Student: What surface of the target does the binder cover?

Tutor: The target is a two-component response regulator from Paracoccaceae, possibly just one domain. The binder, a nanobody, covers its acid-rich final helix, a neighbouring strand and a short helical stretch nearby. Every structure and binding effect here is computed, not measured.

Student: These are the sequences, each numbered sequentially rather than by an antibody scheme.

Target: MTFSDLSVLHVEDEIIVAIETASVLADLGFGSVRVAHTLKSAESLVLAERFDVALLDVNLGNGERTIELGIALRERGTHVIFASGYNKCELGERLQSFDFIEKPLSRSDIEEVIHDILTARMSA

Starting nanobody: QVQLVESGGGLVQPGRSLRLSCAASGYTFRFLNRAWYRQAPGKQRELVASIISKGSTYYADSVKGRFTISRDNGKNTVYLQMNSLKPEDTAVYYCNVGGPSYWGQGTQVTVSS

Folding the sequences together gives this model.
Amino acid sequence: MTFSDLSVLHVEDEIIVAIETASVLADLGFGSVRVAHTLKSAESLVLAERFDVALLDVNLGNGERTIELGIALRERGTHVIFASGYNKCELGERLQSFDFIEKPLSRSDIEEVIHDILTARMSA
Amino acid sequence: QVQLVESGGGLVQPGRSLRLSCAASGYTFRFLNRAWYRQAPGKQRELVASIISKGSTYYADSVKGRFTISRDNGKNTVYLQMNSLKPEDTAVYYCNVGGPSYWGQGTQVTVSS
Repeated sequence: MTFSDLSVLHVEDEIIVAIETASVLADLGFGSVRVAHTLKSAESLVLAERFDVALLDVNLGNGERTIELGIALRERGTHVIFASGYNKCELGERLQSFDFIEKPLSRSDIEEVIHDILTARMSA
Repeated sequence: QVQLVESGGGLVQPGRSLRLSCAASGYTFRFLNRAWYRQAPGKQRELVASIISKGSTYYADSVKGRFTISRDNGKNTVYLQMNSLKPEDTAVYYCNVGGPSYWGQGTQVTVSS
């Protein structure tokens, strides 16, 4: 399956992790993969572009969190997936309605969740 | 076409139990978030419980210890076991799946003497 007409935003402060994850997303067939390493650069991308999917690390290395960004993206129609090294239930009530992947991210984790999102979207 | 259908609601006395079911059709949601929400008259819809594919669960403080969410992938169904029911649990209960965010039509639970 190819997602060549679809775009994804990945927000991750660790550069090597972000590169590896972006490579997985590109291999899945997304036509556009954009990466941000800070909340400010992620917000700039969101203002300039629309995304079909967003894979957001909840906590960034500078103490910033992506929760408000994810809520705003979902309100605009983006399918938001949060990722964290913490258990989902420990991250507060506001995250509990979102799809979620526990870190460390694997290709299979990313593929499984994104495939279900996009296939379910197409089944509507 | 994706459909979610809740069942198992009803009128029960305080202290009793009910088991809600949410059967999904049109697609099998193996890896997406599944959740139960409720809405009492005149109040906002609130999250009751959620579960992800790896079994991690969340419960609202008001139901913790009394309600249990579970899933059966073979039946494409999510359950909410509701024990020790109280009048304040009276609400329409809705199931939800993540991704594109599908909702059922709801099932009424009424806890009254």

Each step mutates the parent, the best design so far. What does Y27S in CDR1 do?

Tutor: Computed binding goes up. The tyrosine hydrogen-bonds to target D116 and lies against T119 and A120. Serine keeps only A120, but the backbone of binder G26 gains a hydrogen bond to target S123. The smaller residue may let the loop settle against the helix. This becomes the parent.

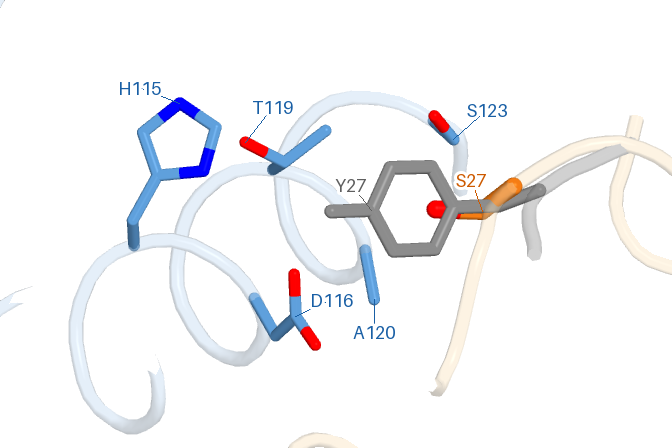
Y27S near target D116, T119, A120 and S123, with the old side chain gray, the new one orange and target residues blue. Only one of the repeated predictions is pictured each time, with dashes for its possible hydrogen bonds; only those that persist from model to model count as bonds in the text.

Student: And P100N, in CDR3?

Tutor: The predicted effect is strongly negative. Proline rests against target H79, A120 and R121, whereas asparagine only grazes R74 and S97. Binder G99 loses its backbone hydrogen bond to target D99, and binder Y58 leaves target C89. Proline's rigid ring probably holds the loop in place.

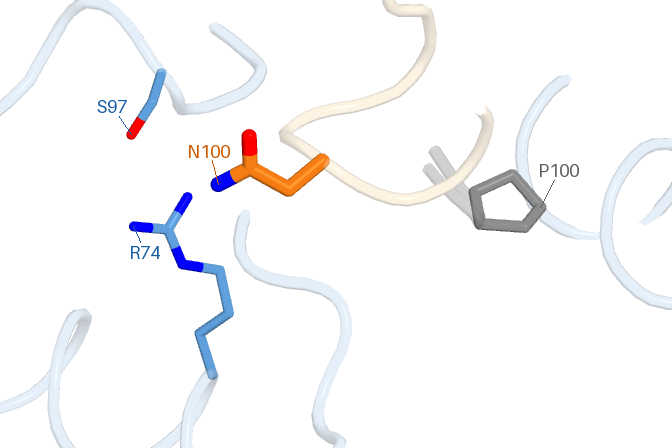
P100N with target R74 and S97, the old binder overlaid on the new pose.

Student: What about F31Y/S56T, in CDR1 and CDR2?

Tutor: The pair comes out ahead in the prediction. Tyrosine keeps phenylalanine's contacts with target E112 and V113 and its backbone hydrogen bond to D116. Serine at 56 hardly reaches the target, while threonine hydrogen-bonds to E102. That bond could explain the gain, but neither mutation is tested alone. Both join Y27S in the parent.

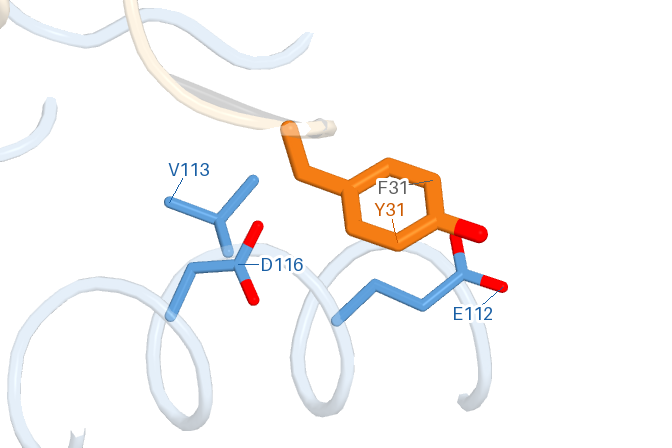
F31Y beside target E112, V113 and D116.

Student: How does L32F fare in CDR1?

Tutor: It is far inferior by the score. Leucine nestles among target D99, D116 and I117, between strand and helix. With phenylalanine the complex cannot be modelled reliably, so its contacts are unknown. The ring may be too bulky there.

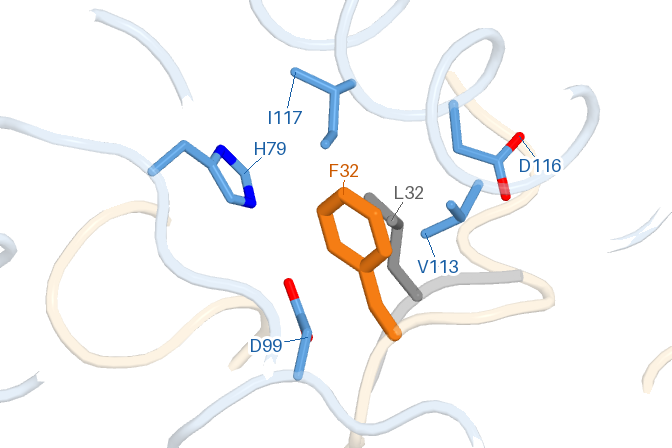
L32F among target H79, D99, V113, D116 and I117.

Student: What happens with P100K?

Tutor: Computed binding drops sharply. Lysine trades proline's contacts for target S97 and R74, whose positive charge is likely to repel it. Binder S27 leaves target A120, binder N33 leaves target F98, and the bond from binder G99 breaks again. Since neutral asparagine also fares badly, losing proline seems the shared problem.

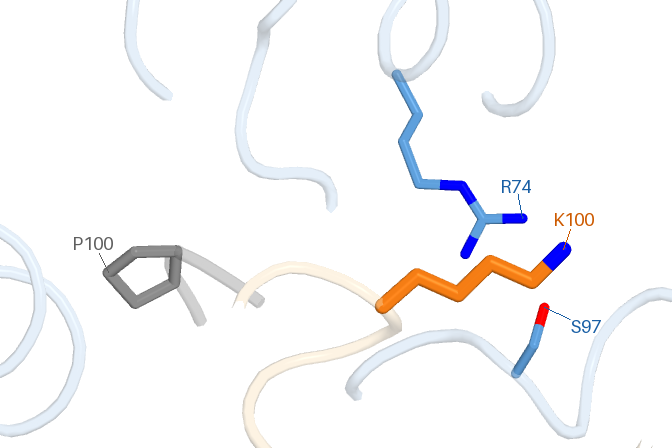
P100K with target R74 and S97, the old binder superimposed on the new pose.

Student: And S50D, in CDR2?

Tutor: It is predicted to diminish binding greatly. Serine only brushes target Q96, and the aspartate variant has no dependable placement. The contacts don't explain this, though a charge could be costly in a partly enclosed spot.

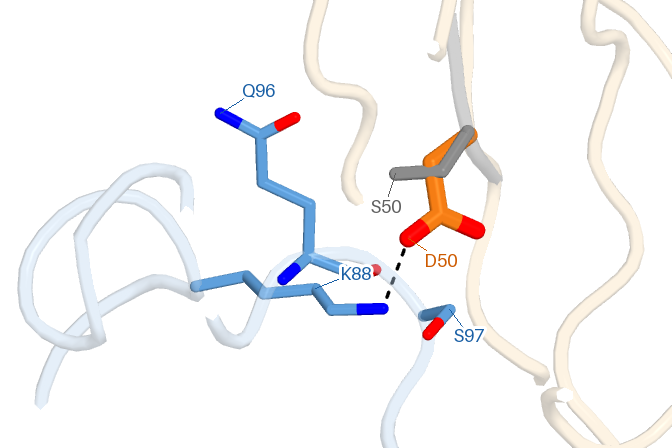
S50D near target K88, Q96 and S97.

Student: What does R30Q do in CDR1?

Tutor: Computed binding is essentially unchanged. Both residues hydrogen-bond to target D116 through the backbone, which probably makes the side chain less important. The parent keeps arginine.

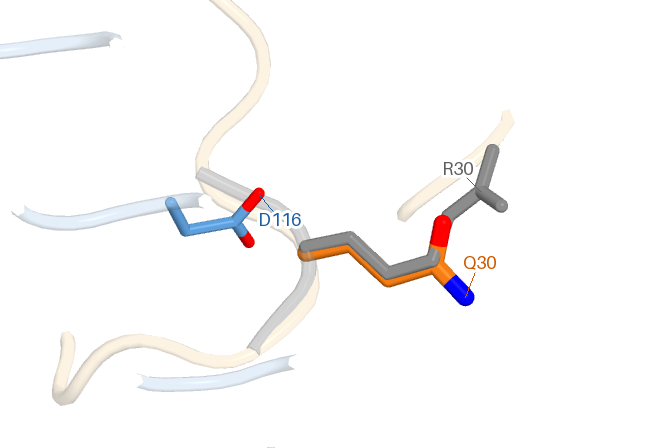
R30Q beside target D116.

Student: How about Y31K?

Tutor: It falls far behind in the prediction. Tyrosine lies across target E112, V113 and D116, and the lysine variant gives no trustworthy arrangement. A positive charge looks attractive beside those acids, but a thin, flexible chain presumably cannot replace the ring's broad face.

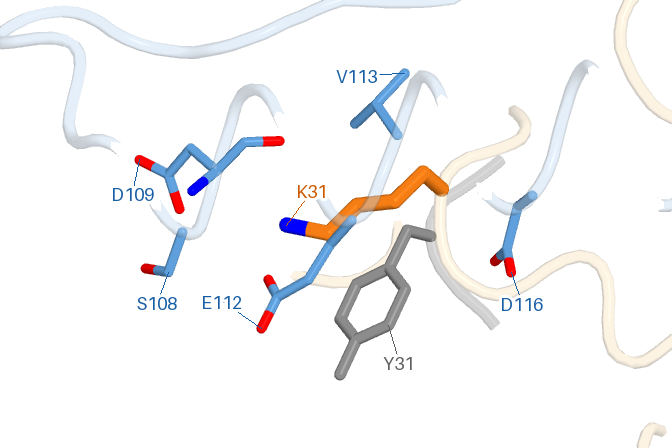
Y31K with target D109, E112, V113 and D116, the variant overlaid on the parent's pose.

Student: And L32I/G99L, in CDR1 and CDR3?

Tutor: The predicted effect is heavily negative. The parent has leucine against target I117 and a glycine backbone bond to target D99, while this variant's position is uncertain. Isoleucine branches closer to the backbone, and leucine at 99 adds bulk where glycine has none. Either could be responsible.

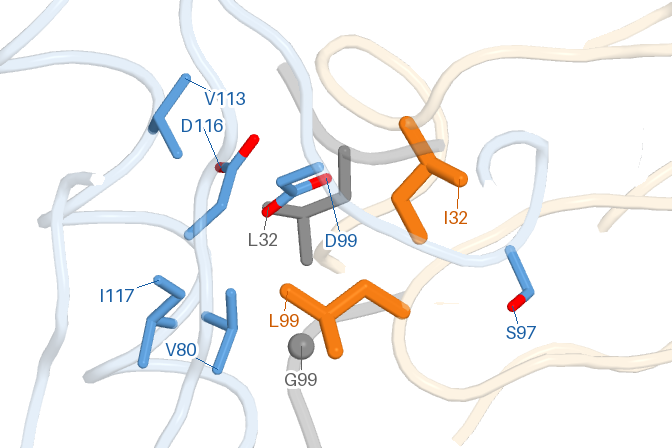
L32I/G99L near target S97, D99, V113, D116 and I117.

Student: What about K54T, in CDR2?

Tutor: Computed binding goes down steeply. Lysine forms a salt bridge with target D109, and no convincing complex emerges with threonine. Being short and neutral, threonine cannot make that bridge, which suggests the charge pair is an anchor.

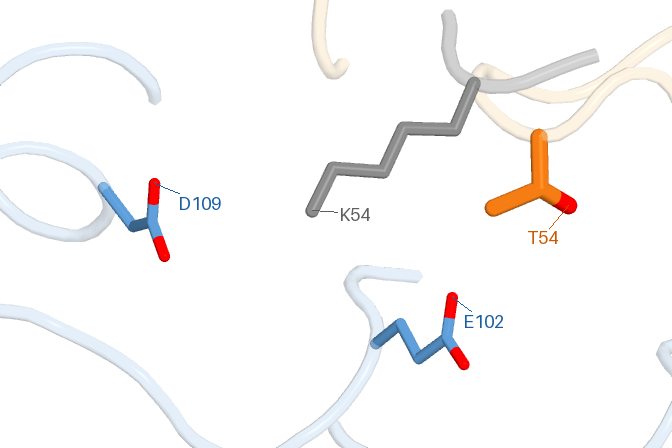
K54T with target E102 and D109.

Student: How does L32N/T56R turn out?

Tutor: By the score, it is much inferior. It replaces both the leucine against target I117 and the threonine bonded to target E102, and the new contacts cannot be established. Polar asparagine may suit leucine's hydrophobic seat poorly, but this step cannot separate the mutations.

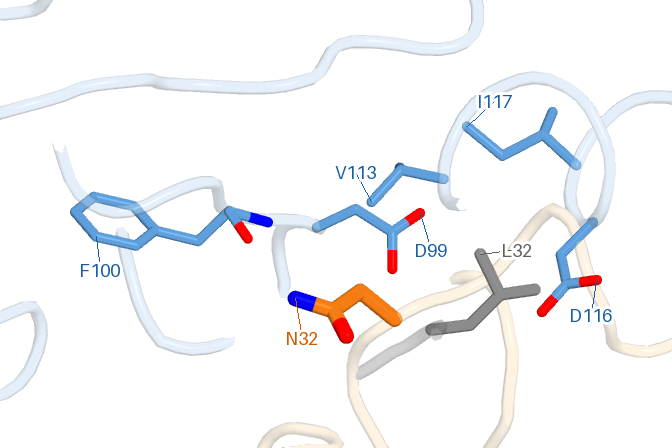
L32N among target D99, F100, V113, D116 and I117, the variant placed on the parent's pose.

Student: And F29Y/Y58F, in CDR1 and CDR2?

Tutor: That pair is predicted to diminish binding. Tyrosine at 29 adds target D116 and T119 to the existing A120 contact, while phenylalanine at 58 keeps E93 and Q96 but loses C89. Binder G26, S27 and P100 also lose contacts with target S123, A120 and R121, respectively. Moving a hydroxyl between rings seems to disturb the wider fit, though neither mutation can be singled out.

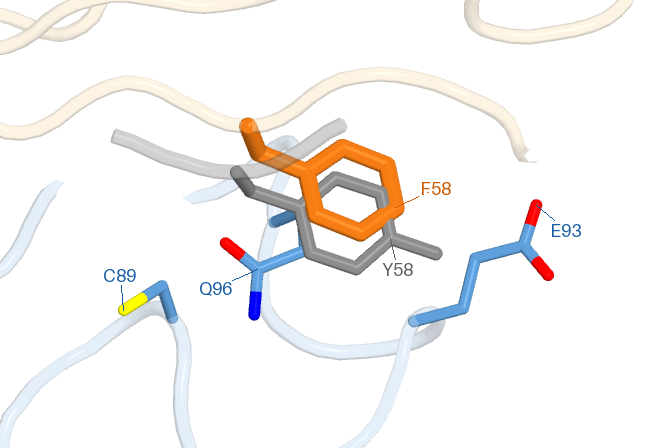
Y58F beside target C89, E93 and Q96.

Student: What does I52Y/G99T do, in CDR2 and CDR3?

Tutor: It comes out well behind in the prediction. Isoleucine sits against target K88, F100 and E102, and glycine bonds to target D99. The variant finds no reliable fit. Both replacements are larger, so crowding at either site is plausible.

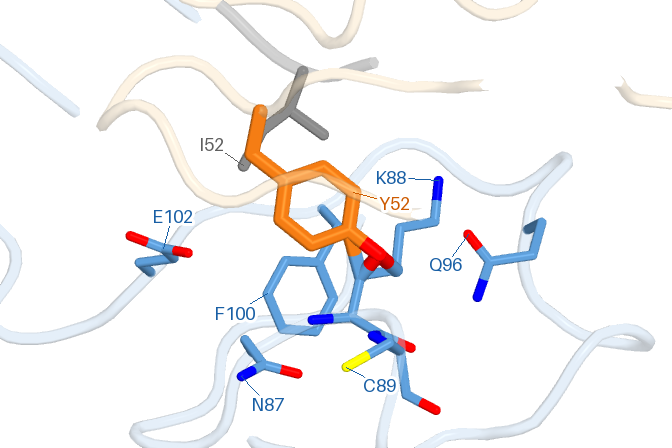
I52Y near target K88, Q96, F100 and E102.

Student: And T56R by itself?

Tutor: Computed binding goes down. Arginine replaces threonine's hydrogen bond to target E102 with a salt bridge, and also touches and hydrogen-bonds to N87. Those contacts don't explain the loss, though immobilizing a long side chain can be costly. The drop is smaller than with L32N/T56R, suggesting that L32N adds harm there.

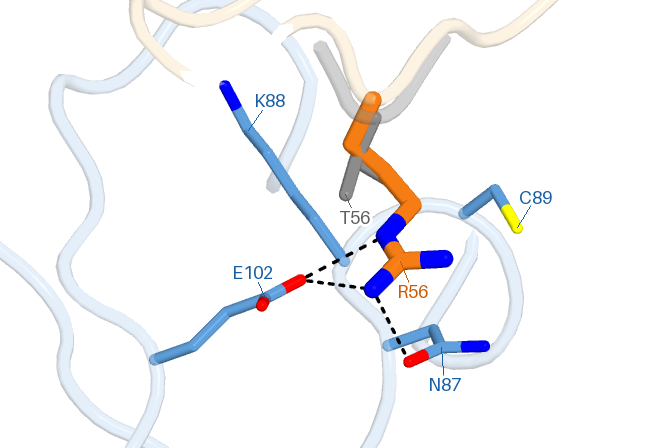
T56R with target N87, K88, C89 and E102.

Student: What about Y31L?

Tutor: The predicted effect is severely negative. Tyrosine covers target E112, V113 and D116, but with leucine the nanobody cannot be placed with any certainty. Taken with lysine, this suggests that the site wants a flat aromatic ring, and that hydrophobicity alone is insufficient.

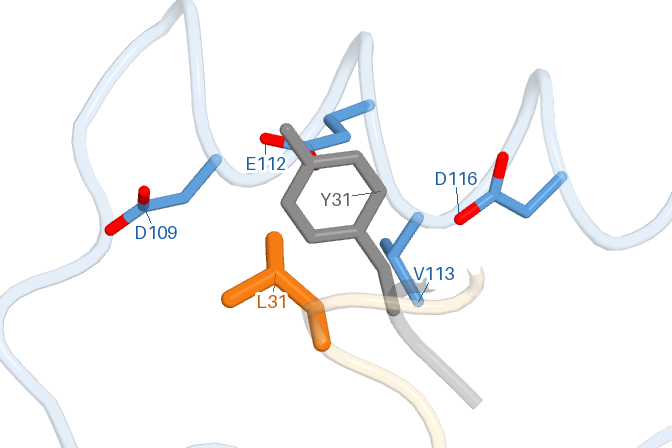
Y31L beside target D109, E112, V113 and D116.

Student: And P100Q?

Tutor: It lands far behind in the prediction. Glutamine leaves proline's site for target R74 and S97, and binder G99 gains a backbone bond to R74. Meanwhile binder G26, S27 and Y31 lose contacts with target S123, A120 and D116, respectively. Every replacement tried ends up near R74, consistent with proline setting the loop's position.

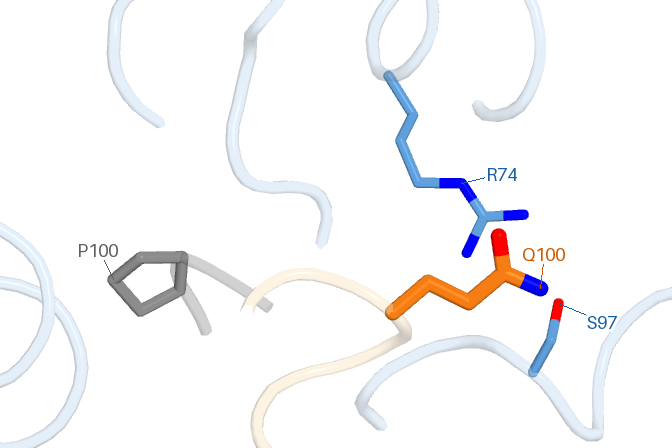
P100Q with target R74 and S97, the old binder overlaid on the new pose.

Student: Which design is best overall?

Tutor: Y27S/F31Y/S56T, which is superior to the start by the score. Its predicted interface carries moderate confidence, and whether it really binds is unknown.

Final nanobody: QVQLVESGGGLVQPGRSLRLSCAASGSTFRYLNRAWYRQAPGKQRELVASIISKGTTYYADSVKGRFTISRDNGKNTVYLQMNSLKPEDTAVYYCNVGGPSYWGQGTQVTVSS

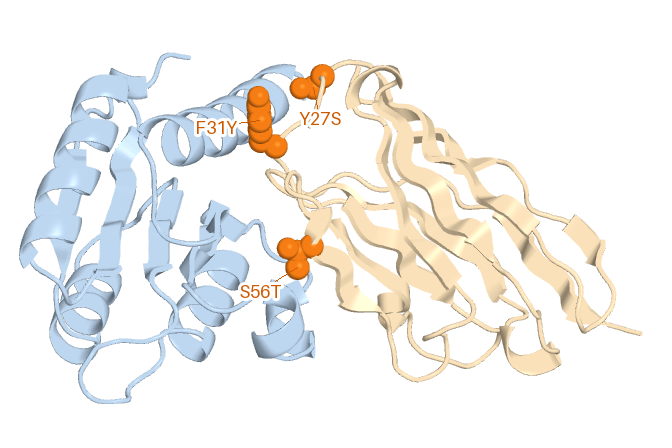
The whole final complex, target pale blue and binder pale orange, with side chains that differ from the start as orange spheres.

Student: So what does this target want from a binder?

Tutor: Along the target's final helix, the predictions favor an aromatic ring at binder position 31, leucine at 32 against target I117, lysine at 54 opposite target D109, and proline at 100 against target A120 and R121. They prefer serine to tyrosine at 27 and tolerate glutamine at 30, where the backbone makes the bond.

Along the strand, they favor threonine over arginine at 56, facing target E102. Binder N33 hydrogen-bonds to target K88, Q96 and D99 but is never varied. Keeping binder F29, I52, Y58 and G99 looks prudent, although they are changed only in paired mutations.

The predictions argue against phenylalanine at 32, aspartate at 50, and giving up the ring at 31, the charge at 54 or the proline at 100. They also warn against choosing a mutation just because it adds contacts.